Fitting a helical minibinder to a Helicobacter isochorismatase hydrolase

This site on a Helicobacter isochorismatase hydrolase poses a problem of mixed chemistry. Built largely from loops, it sets aromatic and aliphatic side chains beside charged ones and exposed backbone. A binder has to cover the greasy parts without leaving polar groups cut off from both water and a hydrogen-bonding partner.

The target sequence is: MPSYIPKQQARLNPKECVFICIDIQEKLFNVMQNKDKMLKNANKLLEGAKIFGANSIVLEQYPQGLGRALLRNQENPKESLIEKISFSAFGEQNFCKALEKLQATTLILFGIETHICVKESAFDAKEKGFKVLIAEDACSSRELHSHSLAIQEMRDLKIQISSTESILFSFLLHAKETNFKAISTLIKN

The starting minibinder, 67 residues long, is: GMAEQLQAIYDFARDLYNANASPEQMQAVQRRFDALFEANKDREASREVVGIALKILDVLRRARARQ

Structure prediction before any mutation:
Amino acid sequence: MPSYIPKQQARLNPKECVFICIDIQEKLFNVMQNKDKMLKNANKLLEGAKIFGANSIVLEQYPQGLGRALLRNQENPKESLIEKISFSAFGEQNFCKALEKLQATTLILFGIETHICVKESAFDAKEKGFKVLIAEDACSSRELHSHSLAIQEMRDLKIQISSTESILFSFLLHAKETNFKAISTLIKN
Amino acid sequence: GMAEQLQAIYDFARDLYNANASPEQMQAVQRRFDALFEANKDREASREVVGIALKILDVLRRARARQ
Repeated sequence: MPSYIPKQQARLNPKECVFICIDIQEKLFNVMQNKDKMLKNANKLLEGAKIFGANSIVLEQYPQGLGRALLRNQENPKESLIEKISFSAFGEQNFCKALEKLQATTLILFGIETHICVKESAFDAKEKGFKVLIAEDACSSRELHSHSLAIQEMRDLKIQISSTESILFSFLLHAKETNFKAISTLIKN
Repeated sequence: GMAEQLQAIYDFARDLYNANASPEQMQAVQRRFDALFEANKDREASREVVGIALKILDVLRRARARQ
């Protein structure tokens, strides 16, 4: 019998995942559509990664010009910061080396811009054999139309489109009871 | 203002890229781009400024990939 249980319906295992926060930076953020909701959800994902002990990578594109990432859990030893000039994260060798070291099989992508750096990273990740989830409500573009088209493009290529809450609940269903209270509090906000 | 200066840099970068300019010529684009952002480091970027900046970054990325 072929498996009719899609991989995304299996509970996500934090040890197999890396949260990748893409280019949520000072000079980019202020011109994004739905920026406040996107930022709130991106923060929930990074805090969720900390709670579950999952690895996370925060990316900055050309930070000398576009500014620093707005979201950092500097106290989290499993969060790293990587600078790039490429659009796709995979165009930066330090990112590729970090992923190899982490031995992750699932990437959770979110950030700015949905139709540029997020989409290009998702395509490269899928091509390289990763399971890819997009937290759509933690992504944004300068135009709503660009965001919507990119989500449809990724969906058409069978990239899983999910949400912040759905992803955190998937981890919660896998996690021990001690994380339930912390995640429930985070999601409620 | 800054958007017009960025547009001039983009036009310069695009023309050099289409002419298969040398890495040193592309470095001139990078230097102008960096200098403009340094001069404006304390200002918010408009949507237009962000859009043009990303187009310049794309040209520089493509030029780097040729090498």

Every complex described here is a computer model, and every outcome is a prediction rather than a measurement. Each design mutates the best binder so far, called the working design, and is compared with it. Residues belong to the binder unless identified as the target's.

What does Phe33Trp/Asn40Ile/Arg64Val do to the starting design? Phe33, on helix 2, rests against target Tyr62, while Asn40 and Arg64 only graze target Lys27 and Ile85, respectively.

Result: Computed binding goes down sharply, and the binder cannot be placed reliably. The larger tryptophan may crowd the tyrosine, but any of the three mutations could be responsible.

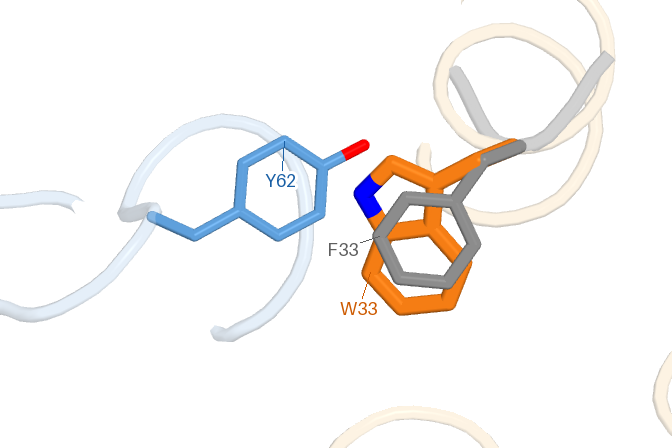
Phe33Trp is overlaid on the earlier pose beside target Tyr62, with the old side chain gray, the new one orange and the target blue. Dashes in these pictures mark polar contacts in a single prediction; a bond that most other predictions lack is treated as absent in the text.

How about Phe33Lys/Asn40Ile/Arg64Val, which instead replaces the ring beside target Tyr62 with a flexible, charged chain?

Result: Predicted binding is again greatly reduced, with no dependable binding arrangement. Burying a charge is usually costly, though the two mutations shared with the previous design could explain both losses.

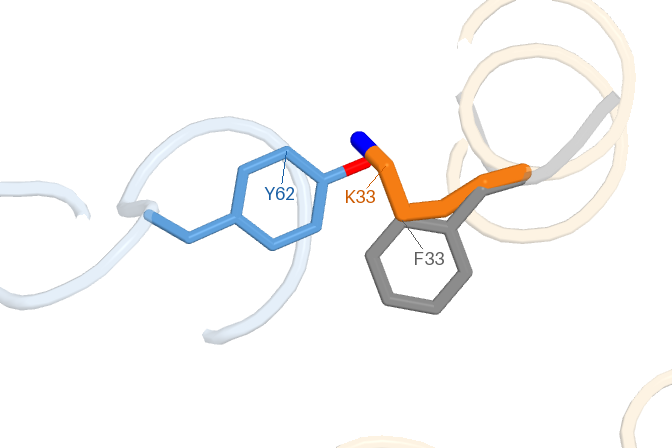
Phe33Lys is overlaid on the earlier pose next to target Tyr62.

What follows from Phe37His? This helix 2 phenylalanine lies against target Lys27, Tyr62, Gly65 and Leu66.

Result: The modelled interface deteriorates severely, leaving the binder's position uncertain. Histidine is smaller and more polar, so it probably fills this space less well.

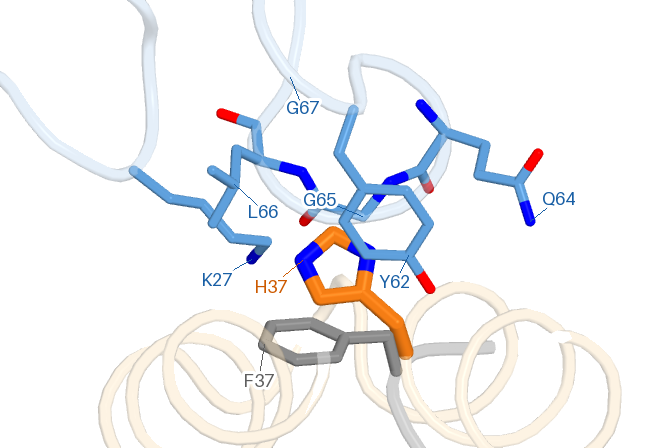
Phe37His is shown in the earlier pose among target Lys27, Tyr62, Gln64, Gly65, Leu66 and Gly67.

How does Arg43Lys fare? Arg43, in the loop between helices 2 and 3, forms a backbone hydrogen bond with target Lys27.

Result: The mutation is computed to be highly unfavorable, and no convincing complex emerges. Lysine keeps both the charge and the backbone, so the contact does not explain the loss.

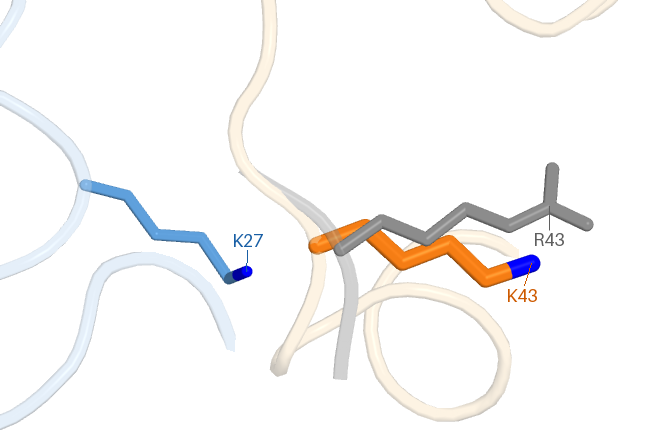
Arg43Lys is superimposed on the earlier pose near target Lys27.

What is the effect of Glu44Leu/Leu57Ala/Arg61Lys? Leu57, on helix 3, sits against target Tyr62 and Phe87. Glu44 brushes target Asn30, and Arg61 just reaches target Phe87.

Result: Computed binding falls steeply, and the placement becomes unreliable. Trimming leucine to alanine plausibly leaves a hydrophobic gap, although its effect is not isolated.

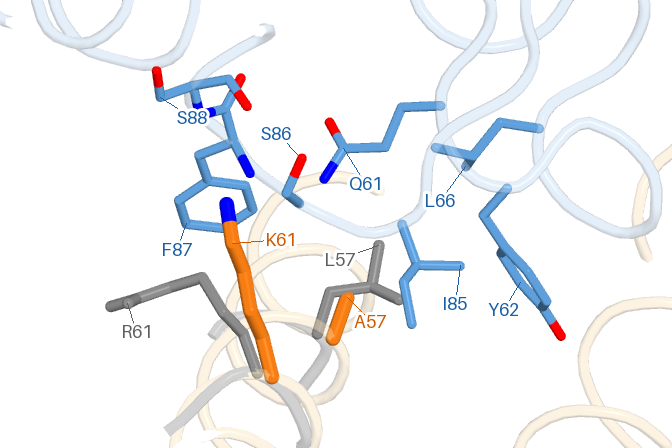
Leu57Ala/Arg61Lys is overlaid on the earlier pose with target Gln61, Tyr62, Leu66, Ile85 and Phe87.

What happens with Ala45Tyr? In the starting binder, still the working design, this small loop residue touches target Lys27.

Result: The modelled interface improves, and this becomes the working design. Tyr45 keeps the lysine contact and adds a hydrogen bond to the backbone of target Gly65. That extra anchor seems to outweigh a lost contact between Phe37 and target Leu66.

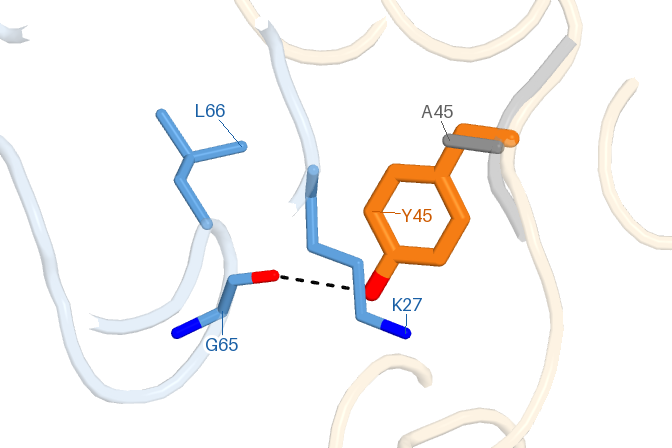
Ala45Tyr is shown with target Lys27, Gly65 and Leu66.

Where does Asp34Leu/Asn40Glu/Arg61Val lead? Asp34, on helix 2, hydrogen-bonds to target Tyr62. Asn40 now has no consistent partner, and Arg61 skims target Ser86 and Phe87.

Result: The trio is predicted to diminish binding greatly, and the model offers no trustworthy pose. Leucine's side chain cannot make the aspartate's hydrogen bond, a possible cause that cannot be separated from the other mutations.

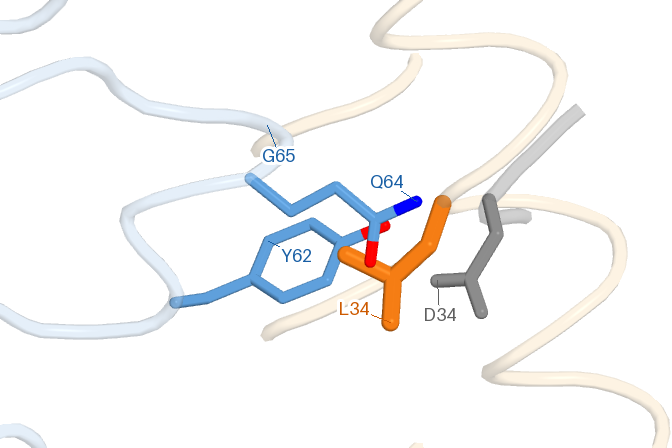
Asp34Leu is placed on the earlier pose beside target Tyr62, Gln64 and Gly65.

What does Arg47Trp change? In the working design, Arg47 leans on target Val31 from the start of helix 3.

Result: Predicted binding is reduced. The tryptophan lies against target Arg142 and Glu143 instead, and Asp34 gains packing with target Tyr62. A bulky, rigid ring may be a poor match for that charged stretch of the target.

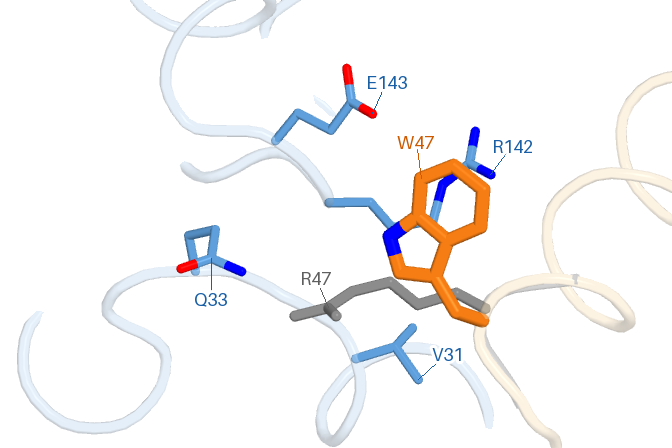
Arg47Trp appears with target Val31, Gln33, Arg142 and Glu143.

Does Arg64Met shift the prediction? Arg64, near the far end of helix 3, now rests on target Ile85.

Result: Predicted binding is essentially unchanged, so the arginine stays. Methionine makes no lasting contact, suggesting that this one contributes little.

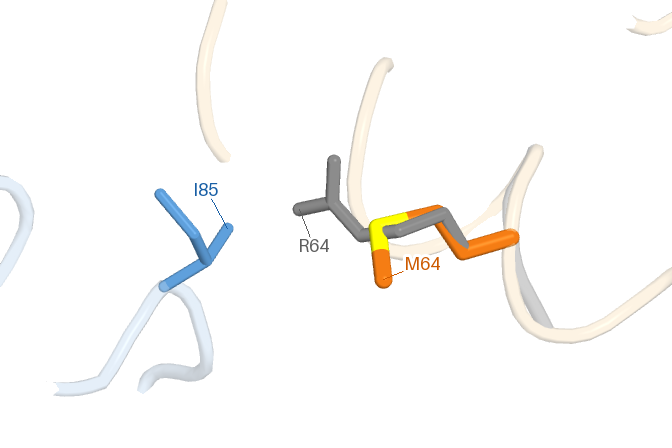
Arg64Met is drawn beside target Ile85.

And Asp58Phe, which replaces a helix 3 acid lying against target Phe87 with an aromatic ring?

Result: Computed binding stays about level, and the mutation is not kept. Phe58 meets the same target ring, while Arg47 gains a hydrogen bond to the backbone of target Arg142. The contacts do not reveal why this brings no benefit.

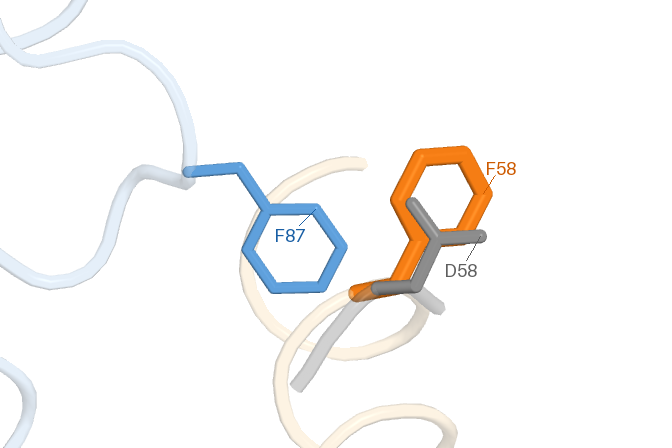
Asp58Phe is shown next to target Phe87.

What comes of Arg47Ser/Leu57Ile/Arg61Ser, all on helix 3? Arg47 touches target Val31, Leu57 now meets target Gln61 and Tyr62, and Arg61 grazes target Ser86 and Phe87.

Result: Computed binding goes up substantially, and all three mutations join Tyr45 in the working design. Ser47 makes a backbone hydrogen bond to target Arg142. Ile57 keeps the leucine's partners and adds target Leu66 and Ile85, and Ser61 also settles against target Ile85. Shedding two long arginines may let the helix seat more closely, and isoleucine's branching may fit better, but the credit belongs to the set.

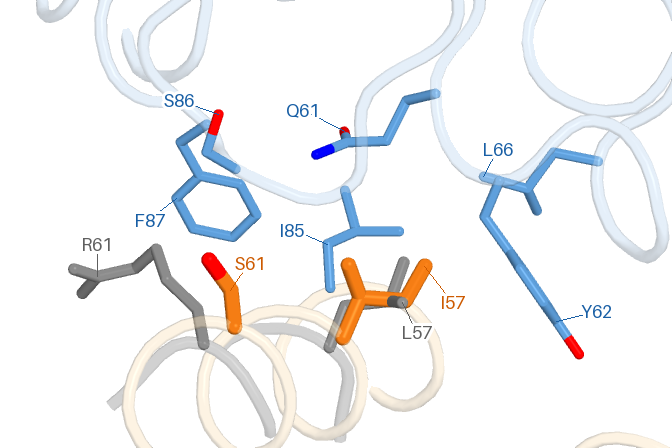
Leu57Ile/Arg61Ser is shown among target Gln61, Tyr62, Leu66, Ile85, Ser86 and Phe87.

How does Phe33Leu compare? It trades the ring resting on target Tyr62 for a smaller, aliphatic side chain.

Result: The mutation is predicted to boost binding greatly and enters the working design. Leu33 still contacts target Tyr62, and Gln30 gains a hydrogen bond to that tyrosine. Leucine probably preserves the hydrophobic cover while making room for the polar contact.

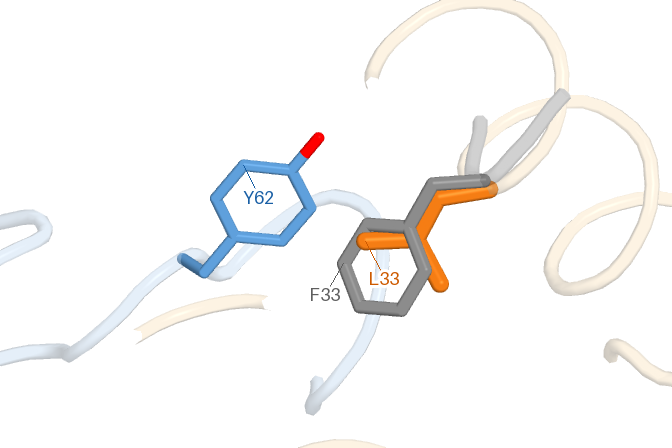
Phe33Leu appears beside target Tyr62.

What about Leu60Phe? This helix 3 leucine makes only glancing contact with target Tyr62 and Ile85.

Result: The modelled interface is about as good as before, and leucine is retained. The new ring merely brushes target Ile85, so its extra bulk apparently goes unused.

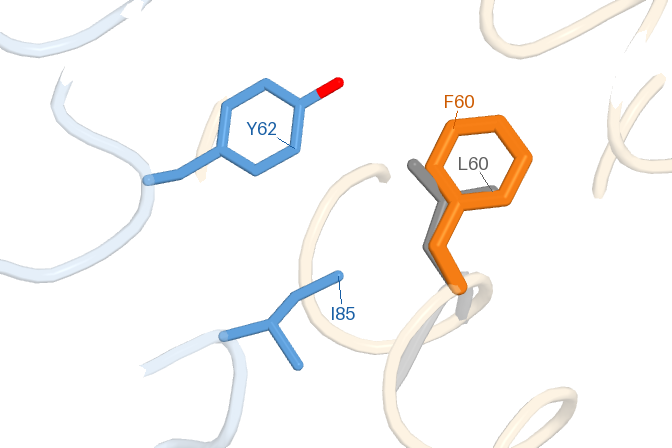
Leu60Phe is drawn with target Tyr62 and Ile85.

How does the binder respond to Leu33Arg/Tyr45Gln/Ser47Glu? Leu33 covers target Tyr62, Tyr45 spans target Lys27 and Gly65, and the Ser47 backbone bonds to target Arg142.

Result: The modelled interface deteriorates markedly, and the working design stands. Arg33 contacts and hydrogen-bonds to target Tyr62, but Gln30 loses its bond there. Gln45 still touches target Lys27 without bonding to target Gly65, and Glu47 lies on target Arg142, near the like charge of target Glu143. Ile57 loses target Leu66, while Asp34, Phe37 and Ser61 gain contacts with target Gln64, Leu66 and Ser86, respectively. Repulsion and lost hydrogen bonds may together outweigh those gains.

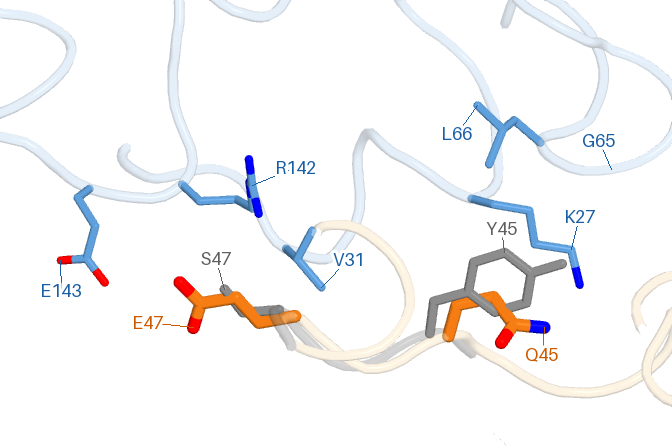
Tyr45Gln/Ser47Glu is shown with target Lys27, Val31, Gly65, Leu66, Arg142 and Glu143.

What does Arg64Asp do, reversing the charge of a residue that rests on target Ile85?

Result: Predicted binding hardly moves, and the mutation is left out. Aspartate, like methionine, makes no persistent contact, again suggesting a peripheral position.

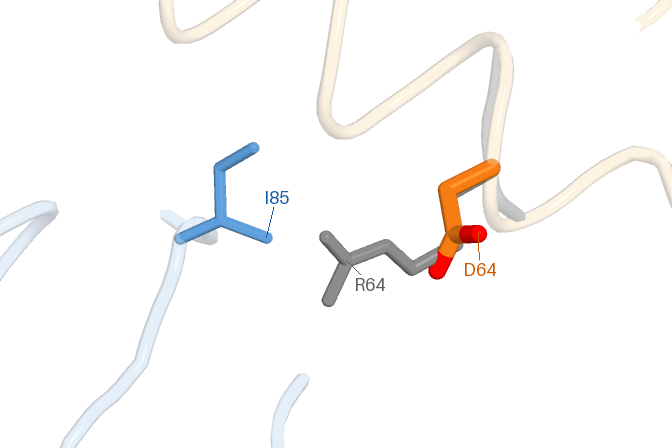
Arg64Asp is drawn near target Ile85.

The best design overall carries Phe33Leu/Ala45Tyr/Arg47Ser/Leu57Ile/Arg61Ser, and its predicted binding is much improved over the start.

Its sequence is: GMAEQLQAIYDFARDLYNANASPEQMQAVQRRLDALFEANKDREYSSEVVGIALKIIDVLSRARARQ

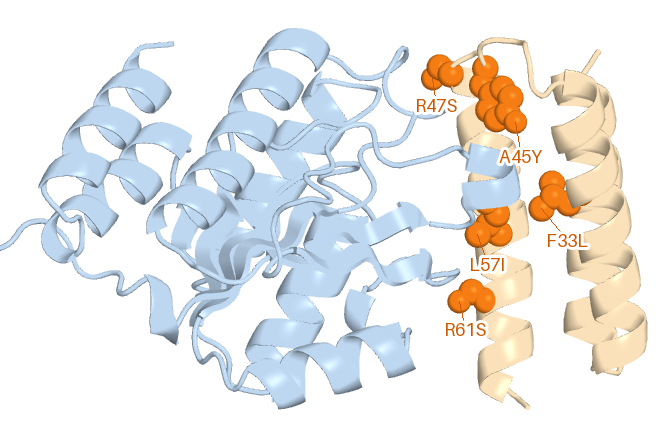
The whole final complex shows the target in pale blue, the binder in pale orange and the side chains that differ from the start as orange spheres.

The predictions favor a binder that surrounds target Tyr62 with both kinds of chemistry: hydrophobic packing from Leu33, Phe37 and Ile57, and hydrogen bonds from Gln30 and Asp34. Position 33 does better with leucine than phenylalanine, while position 37 prefers phenylalanine to histidine. In the binder's loop, the backbones of Lys41 and Arg43 hold target Lys27, and a tyrosine at 45 has the reach to bond to the target's backbone. Along helix 3, the models favor small serines at 47 and 61 in combination with Ile57, whereas the mutations tried at 58, 60 and 64 make little difference.

The same predictions argue against histidine at 37, lysine at 43 and tryptophan at 47. More tentatively, since these mutations come only in groups, they discourage a charge or a larger ring at 33, losing the hydrogen bond at 34 or 45, shrinking residue 57, and placing an acid at 47 beside target Glu143.